Mutating a nanobody against a Burkholderiales surface antigen domain

The target was a surface antigen domain-containing protein from Burkholderiales, and the sequence used may represent just one domain of it. The binding site lay across a set of strands and a neighbouring loop. The binder was a 125-residue nanobody (VHH).

Target sequence: MKRFLTIMVLLGGVATSVQAQSNLRFLQNTPISKFKGADTELLTKALNQALDTGEDGTPVTWKNNDTGSSGSITPSKDPEGRSNCRKALVKNRHQKLYNATEAVFCKANDKWKLVSN

Starting nanobody: QVQLVESGGGLVQAGGSLRLACIASGRSISGDAMAWFRQAPGKEREFVAAISANGLNTYYGESVKGRFTISRDNAKNTVYLQMNRLKPEDTAVYFCAADFLGGGDPPDPSDYDFWGQGTQVTVSS

Predicted structure:
Amino acid sequence: MKRFLTIMVLLGGVATSVQAQSNLRFLQNTPISKFKGADTELLTKALNQALDTGEDGTPVTWKNNDTGSSGSITPSKDPEGRSNCRKALVKNRHQKLYNATEAVFCKANDKWKLVSN
Amino acid sequence: QVQLVESGGGLVQAGGSLRLACIASGRSISGDAMAWFRQAPGKEREFVAAISANGLNTYYGESVKGRFTISRDNAKNTVYLQMNRLKPEDTAVYFCAADFLGGGDPPDPSDYDFWGQGTQVTVSS
Repeated sequence: MKRFLTIMVLLGGVATSVQAQSNLRFLQNTPISKFKGADTELLTKALNQALDTGEDGTPVTWKNNDTGSSGSITPSKDPEGRSNCRKALVKNRHQKLYNATEAVFCKANDKWKLVSN
Repeated sequence: QVQLVESGGGLVQAGGSLRLACIASGRSISGDAMAWFRQAPGKEREFVAAISANGLNTYYGESVKGRFTISRDNAKNTVYLQMNRLKPEDTAVYFCAADFLGGGDPPDPSDYDFWGQGTQVTVSS
């Protein structure tokens, strides 16, 4: 599972580029360490949806009943006011394991790249 | 993770009002969707009200709509339930609940990850 490894491969998957693997490291936590490839695909889709078209303050959720994994991404304004950037509150859940991390993403070449977390 | 503690319950006459508070500790609940449920003796747990993380969307059970108001104060890490025009059938233990991800179905108790111990509300006729 390595074909689209830029921003959208944030977890367990791999990237054709080191950037996609680097982006997954900010989400490494106890729930994410349990995610399977299907979970990573759902997370990446929700992340792109939240950053591309999501309303500030409204979570975009995903769920995989087969694995017991789920999460949400809540977009908000970039704290530095950069027009090509958004902050995301990334919440991950696997069964009874929970984690929340804030991270800032900026769009470059039509792809969201992690800038800081 | 988060501990939810309800307060403000008690005995009140029919037609009266009470305000419940749910105070969270251990972490901020500003990113959670929050709800109140209630359970009378011998009955199933019933949805009362829910409020979205940003406070802009509220939801009410049909039996309390127009009488109860849910609100939140994220600076105090607290959710409130204002209960007006109370009826004997409102007598129950009231529970505060938190939906960690914030996108669940508000009336579905299975979408809430954390629960308080409850506070008793008794409405006498």

Residues are numbered sequentially along each chain, with no antibody numbering scheme. Every structure and binding effect described here came from computation, and none from experiment.

The target's strands presented Ser70, Gly71, Ser72, Lys91, Arg93 and Tyr98, and the loop ran from Glu55 to Pro59. The starting nanobody met this surface with Gly31 and Asp32 in CDR1, and with Phe100, Leu101, Asp113 and Phe114 in CDR3. A script chose the mutations. Each mutant was built on the best design so far, the incumbent, and ranked against it for predicted binding.

1. G103V and F114L, both in CDR3, together ranked far worse. The nanobody's Gly103 had grazed the target's Pro59 and Thr61, while its Phe114 had rested against the target's Tyr98. The mutant could not be placed on the target with confidence, so there were no new contacts to read. Valine restricts a backbone that glycine leaves flexible, and leucine gives up an aromatic ring. Either could have done the damage, and neither was kept.

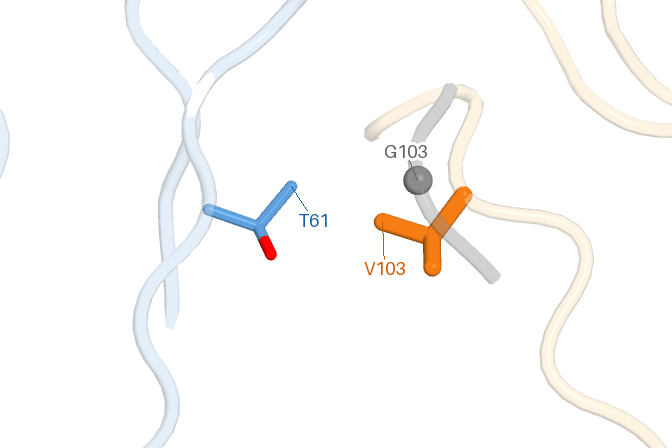
G103V beside the target's Thr61, with the old side chain gray, the new one orange and target residues blue, as in all the close-ups. These views use one predicted model apiece and draw its polar contacts as dashes; the text goes by what most predictions agree on, which may be fewer bonds.

2. With F100H in CDR3, the nanobody ranked worse. Phe100 had lain against the target's Lys91 and Tyr98 and made a backbone hydrogen bond to Lys91. Histidine kept all of this and added a hydrogen bond to the backbone of the target's Asn99. Elsewhere, the nanobody's Asp99 and Asp111 gained salt bridges to the target's Arg93 and Lys63, respectively. However, its Asp32 lost a salt bridge to Lys91, its Leu101 stopped pressing against Ser72, and its Asp113 came away from Tyr98. The smaller, more polar ring seems to have traded the original fit for a less favorable one.

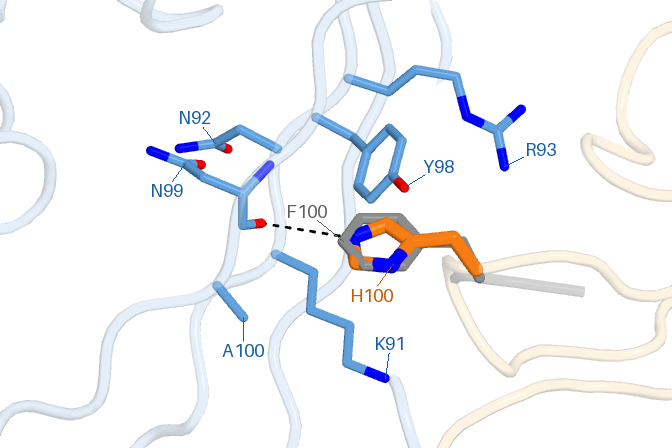
F100H among the target's Lys91, Asn92, Arg93, Tyr98, Asn99 and Ala100.

3. D113N, also in CDR3, ranked far worse. Asp113 had formed a salt bridge with the target's Arg93 and sat against its Tyr98, and the asparagine version yielded no reliable model of the complex. Asparagine is nearly the same size and shape as aspartate but carries no charge. That made this a fairly clean comparison, and it suggested that the negative charge facing Arg93 helped anchor the loop.

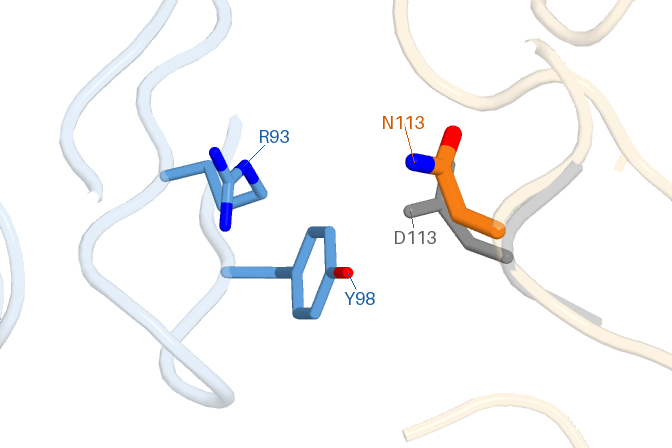
D113N with the target's Arg93 and Tyr98.

4. The CDR3 pair L101F and D113L ranked far worse, and the starting design remained the incumbent. Leu101 had nestled against the target's Ser70, Gly71, Ser72 and Lys91, with a backbone hydrogen bond to Ser72. The mutant's position on the target was too uncertain to interpret. Phenylalanine may have been too bulky to lie so close to a strand, but leucine at 113 also removed the charge facing Arg93. Since losing that charge had been so costly in mutant 3, this result said little about L101F itself.

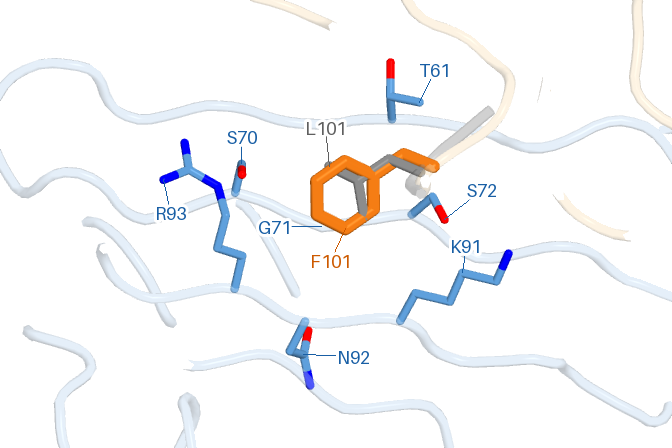
L101F among the target's Thr61, Ser70, Gly71, Ser72, Lys91, Asn92 and Arg93.

5. Combining N54V in CDR2 with F100L in CDR3 gave a mutant that ranked worse. Asn54 had brushed the target's Gly57 and Thr58, whereas valine only skimmed Gly57. Leu100 kept the backbone hydrogen bond to the target's Lys91 and still touched Tyr98, but no longer packed against the lysine. The nanobody shifted, and its Asp99, Asp108 and Asp111 found salt bridges with the target's Arg93 or Lys63. It lost the same Asp32, Leu101 and Asp113 contacts as mutant 2. That resemblance hinted that Phe100 helped set the binding position, although N54V may have contributed.

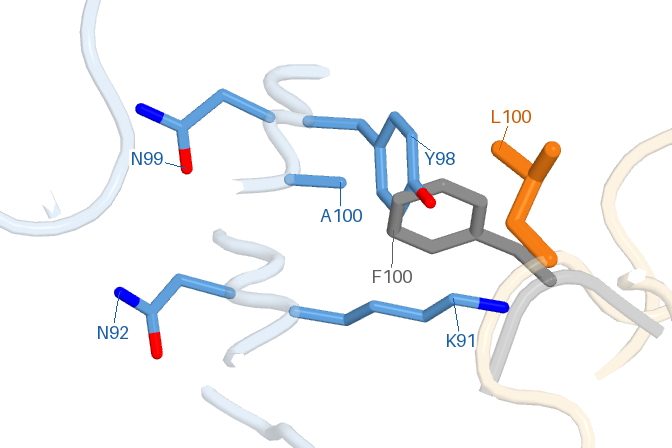
F100L with the target's Lys91, Asn92, Tyr98, Asn99 and Ala100.

6. P109E in CDR3 ranked better and became the incumbent. Neither the proline nor the glutamate made lasting contact with the target, so the contacts did not explain the gain. Removing proline's rigid ring may have let the loop settle differently, or the added negative charge may have suited a site bearing lysines and an arginine.

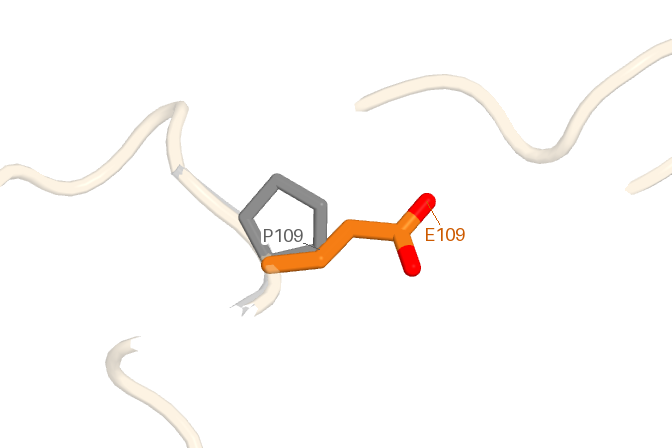
P109E, with no target residue near enough to be drawn.

7. F100Y, in CDR3 of the new incumbent, ranked worse. Tyrosine preserved the phenylalanine's contacts with the target's Lys91 and Tyr98 and, like histidine, added a hydrogen bond to the backbone of Asn99. Nothing in those contacts accounted for the drop. A polar group pays a price for leaving water, and the new bond may not have repaid it. Taken together, the replacements at 100 pointed to a preference for a ring that was both aromatic and nonpolar.

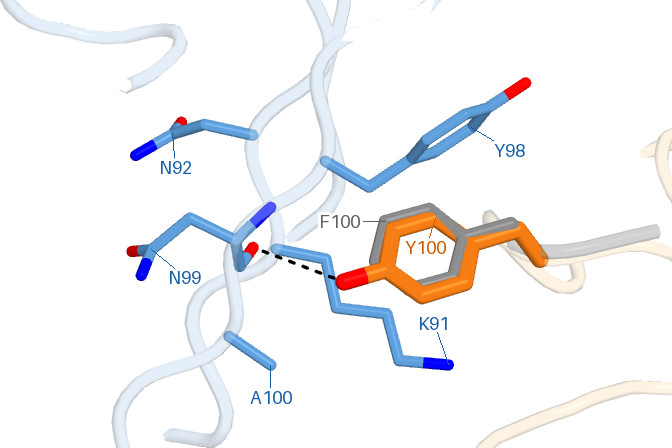
F100Y with the target's Lys91, Asn92, Tyr98, Asn99 and Ala100.

8. Making D113W in CDR3 left the nanobody ranking worse. In the incumbent, Asp113 paired with the target's Arg93 and both touched and hydrogen-bonded to Tyr98. Tryptophan instead leaned on the target's Arg93, Gln95 and Lys96. The nanobody's Phe100 picked up contact with Arg93 and Asn99, and its Asp108 paired with Lys63, but the Asp32 salt bridge to Lys91 disappeared. The broad ring may have recovered through packing some of what the missing charge cost, which would explain a milder fall than with asparagine. Aspartate stayed.

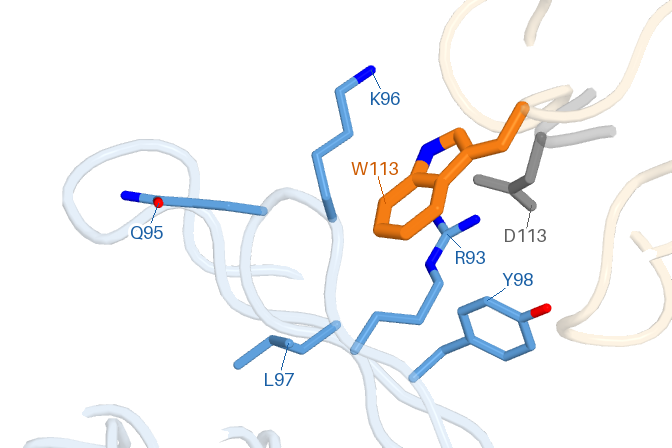
D113W with the target's Arg93, Gln95, Lys96, Leu97 and Tyr98.

9. L56R in CDR2 and D111E in CDR3 ranked better as a pair, and both were carried forward. Leu56 had made no consistent contact with the target. Arginine reached the target's loop, forming a salt bridge with Glu55 and a hydrogen bond to the backbone of Asp56. A long, positively charged side chain is a natural match for such an acidic patch. Position 111 stayed clear of the target before and after, so arginine was the likelier source of the gain, but the two were never tested separately.

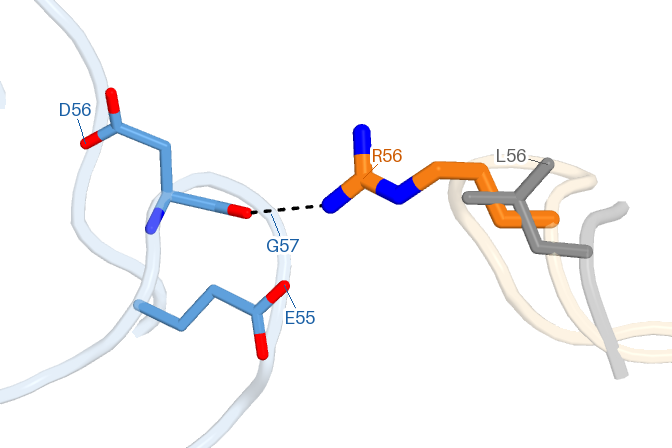
L56R with the target's Glu55, Asp56 and Gly57.

10. The CDR1 mutation G31S ranked better and joined the incumbent. Gly31 had held the target's Lys91 through a backbone hydrogen bond, and serine kept that bond while adding one from its side chain. The nanobody's Arg27 also no longer sat close to Lys91, where the two positive charges would have repelled each other. A small hydroxyl group apparently gave the lysine another partner without crowding it.

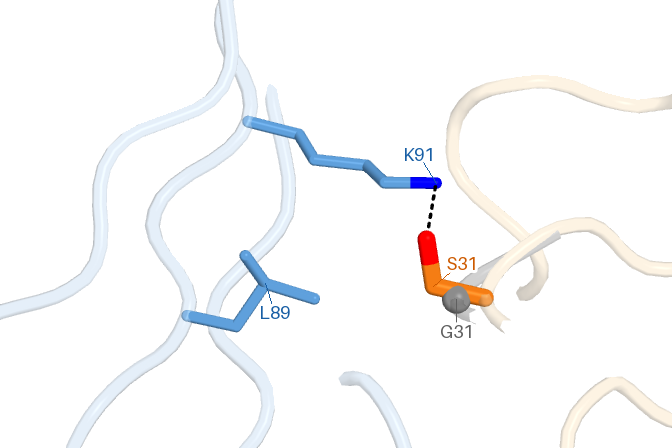
G31S with the target's Leu89 and Lys91.

11. S31D, at the same CDR1 position, ranked worse. Aspartate kept the backbone hydrogen bond to the target's Lys91 but lost the one made by serine's side chain. It formed no salt bridge with the lysine and instead lay against the target's Leu89, a hydrophobic neighbour that offers little to a charged group. Putting an acid near a lysine was evidently not enough without the geometry for them to pair.

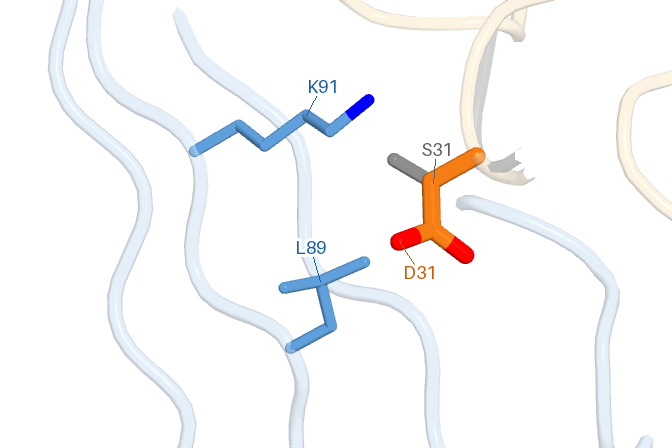
S31D with the target's Leu89 and Lys91.

12. A mutant carrying S31Y in CDR1 and G102N in CDR3 ranked far worse. Ser31 had hydrogen-bonded to the target's Lys91, and Gly102 had only lightly touched its Pro59. No dependable binding position emerged after the change. Both mutations put larger residues where small ones had approached the target, so crowding was plausible at either place, and the blame could not be divided.

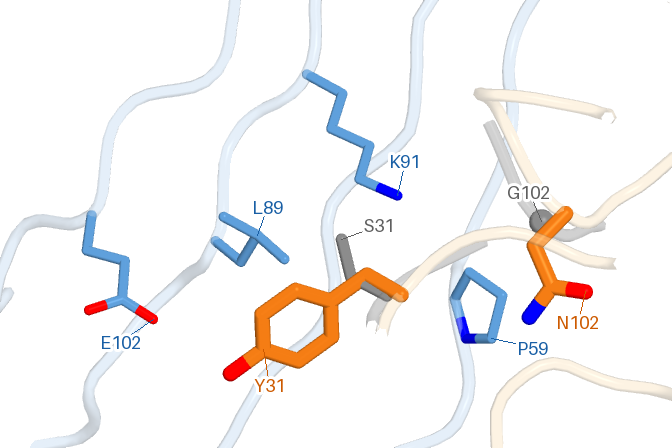
S31Y and G102N with the target's Pro59, Leu89, Lys91 and Glu102.

13. D32Y in CDR1 ranked far worse. Asp32 had supplied the salt bridge to the target's Lys91, and with tyrosine in its place the complex could not be modelled with confidence. The mutation removed a charge and added bulk beside a lysine already engaged by the nanobody's Ser31, Phe100 and Leu101. Mutants 2, 5 and 8 had also lost this bridge and fallen behind, which supported the idea that it mattered.

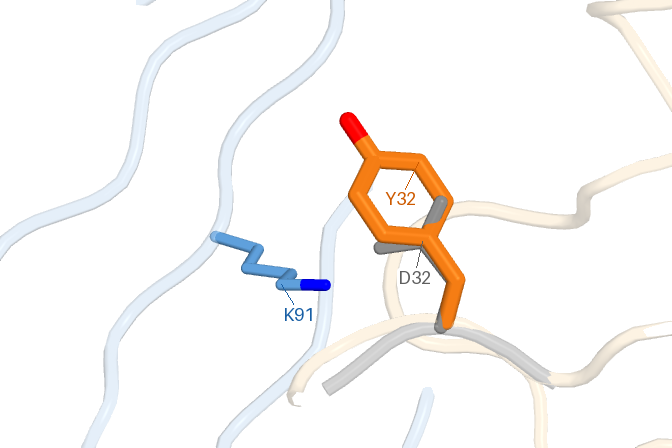
D32Y with the target's Lys91, the mutant overlaid on the earlier design's pose.

14. On its own, G102F in CDR3 ranked far worse. Gly102 had made only glancing contact with the target's Pro59, yet the phenylalanine version found no convincing placement. The loop may have needed glycine's unusual backbone angles, or there may have been no room for a side chain. Either explanation would also fit mutant 12, which had asparagine here.

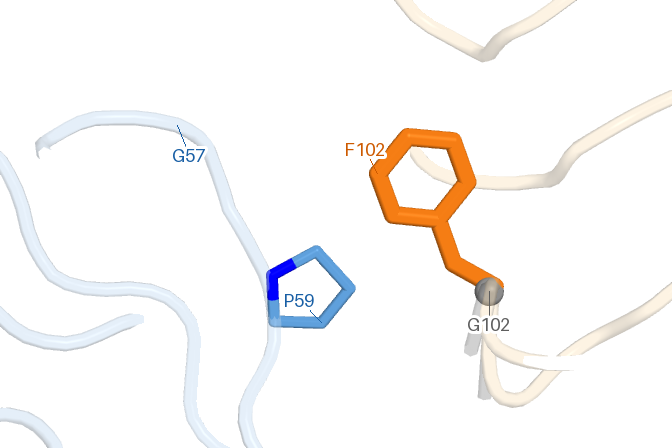
G102F with the target's Gly57 and Pro59.

15. R56P in CDR2, made along with G103L in CDR3, ranked far worse. Proline lost arginine's salt bridge to the target's Glu55 and its hydrogen bond to the Asp56 backbone. Leu103 settled against the target's Thr61, which glycine had only grazed. Meanwhile, the nanobody's Asn54 lost a hydrogen bond to the Gly57 backbone, its Leu101 lost both packing and hydrogen bonding to Ser72, and its Arg27 was again close to Lys91. Proline may have distorted CDR2 while leucine displaced CDR3, but their effects could not be separated.

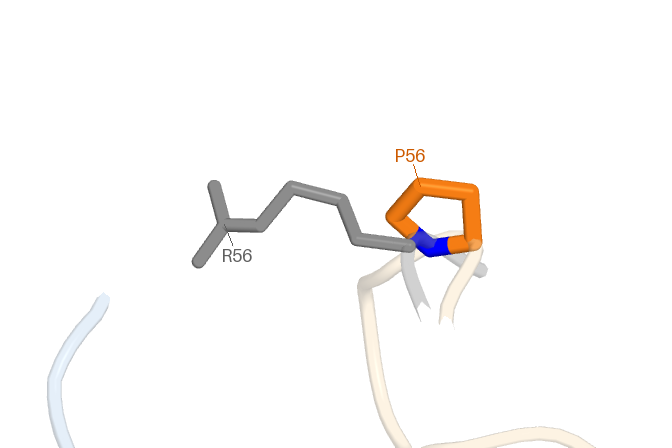
R56P, with the old binder overlaid on the new pose and no target residue near enough to be drawn.

The best design overall was mutant 10, which carried G31S, L56R, P109E and D111E. It ranked far better than the starting nanobody, and its interface was predicted with confidence.

Final nanobody: QVQLVESGGGLVQAGGSLRLACIASGRSISSDAMAWFRQAPGKEREFVAAISANGRNTYYGESVKGRFTISRDNAKNTVYLQMNRLKPEDTAVYFCAADFLGGGDPPDESEYDFWGQGTQVTVSS

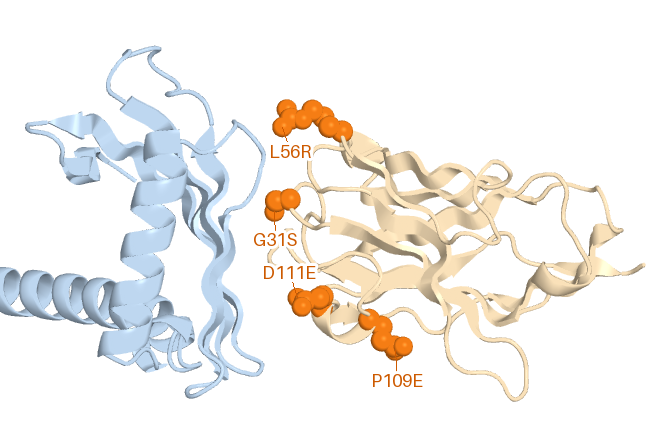
The whole final complex, with the target pale blue, the nanobody pale orange and the side chains that differ from the start as orange spheres.

The predictions favored a binder built around the target's Lys91, Arg93 and Tyr98. Lys91 was best served by a small hydrogen-bonding serine at nanobody position 31, a negative aspartate at 32 and a nonpolar aromatic phenylalanine at 100, which also lay against Tyr98 and Asn99. Arg93 called for the charge of Asp113. Leu101 covered the target's strand from Ser70 to Ser72 and Phe114 met Tyr98, although neither was mutated alone. At the target's acidic loop, the favored design had Arg56 pairing with Glu55 and Asn54 bonding to the Gly57 backbone. Away from the interface, glutamate was preferred to proline at 109.

The predictions argued against neutralizing Asp32 or Asp113, adding polarity at 100, placing an acid at 31, or enlarging Gly102. Enlarging Gly103 also looked risky, though it was only tried alongside other mutations. New hydrogen bonds and salt bridges did not help when they came at the expense of the existing hold on Lys91 and its neighbours.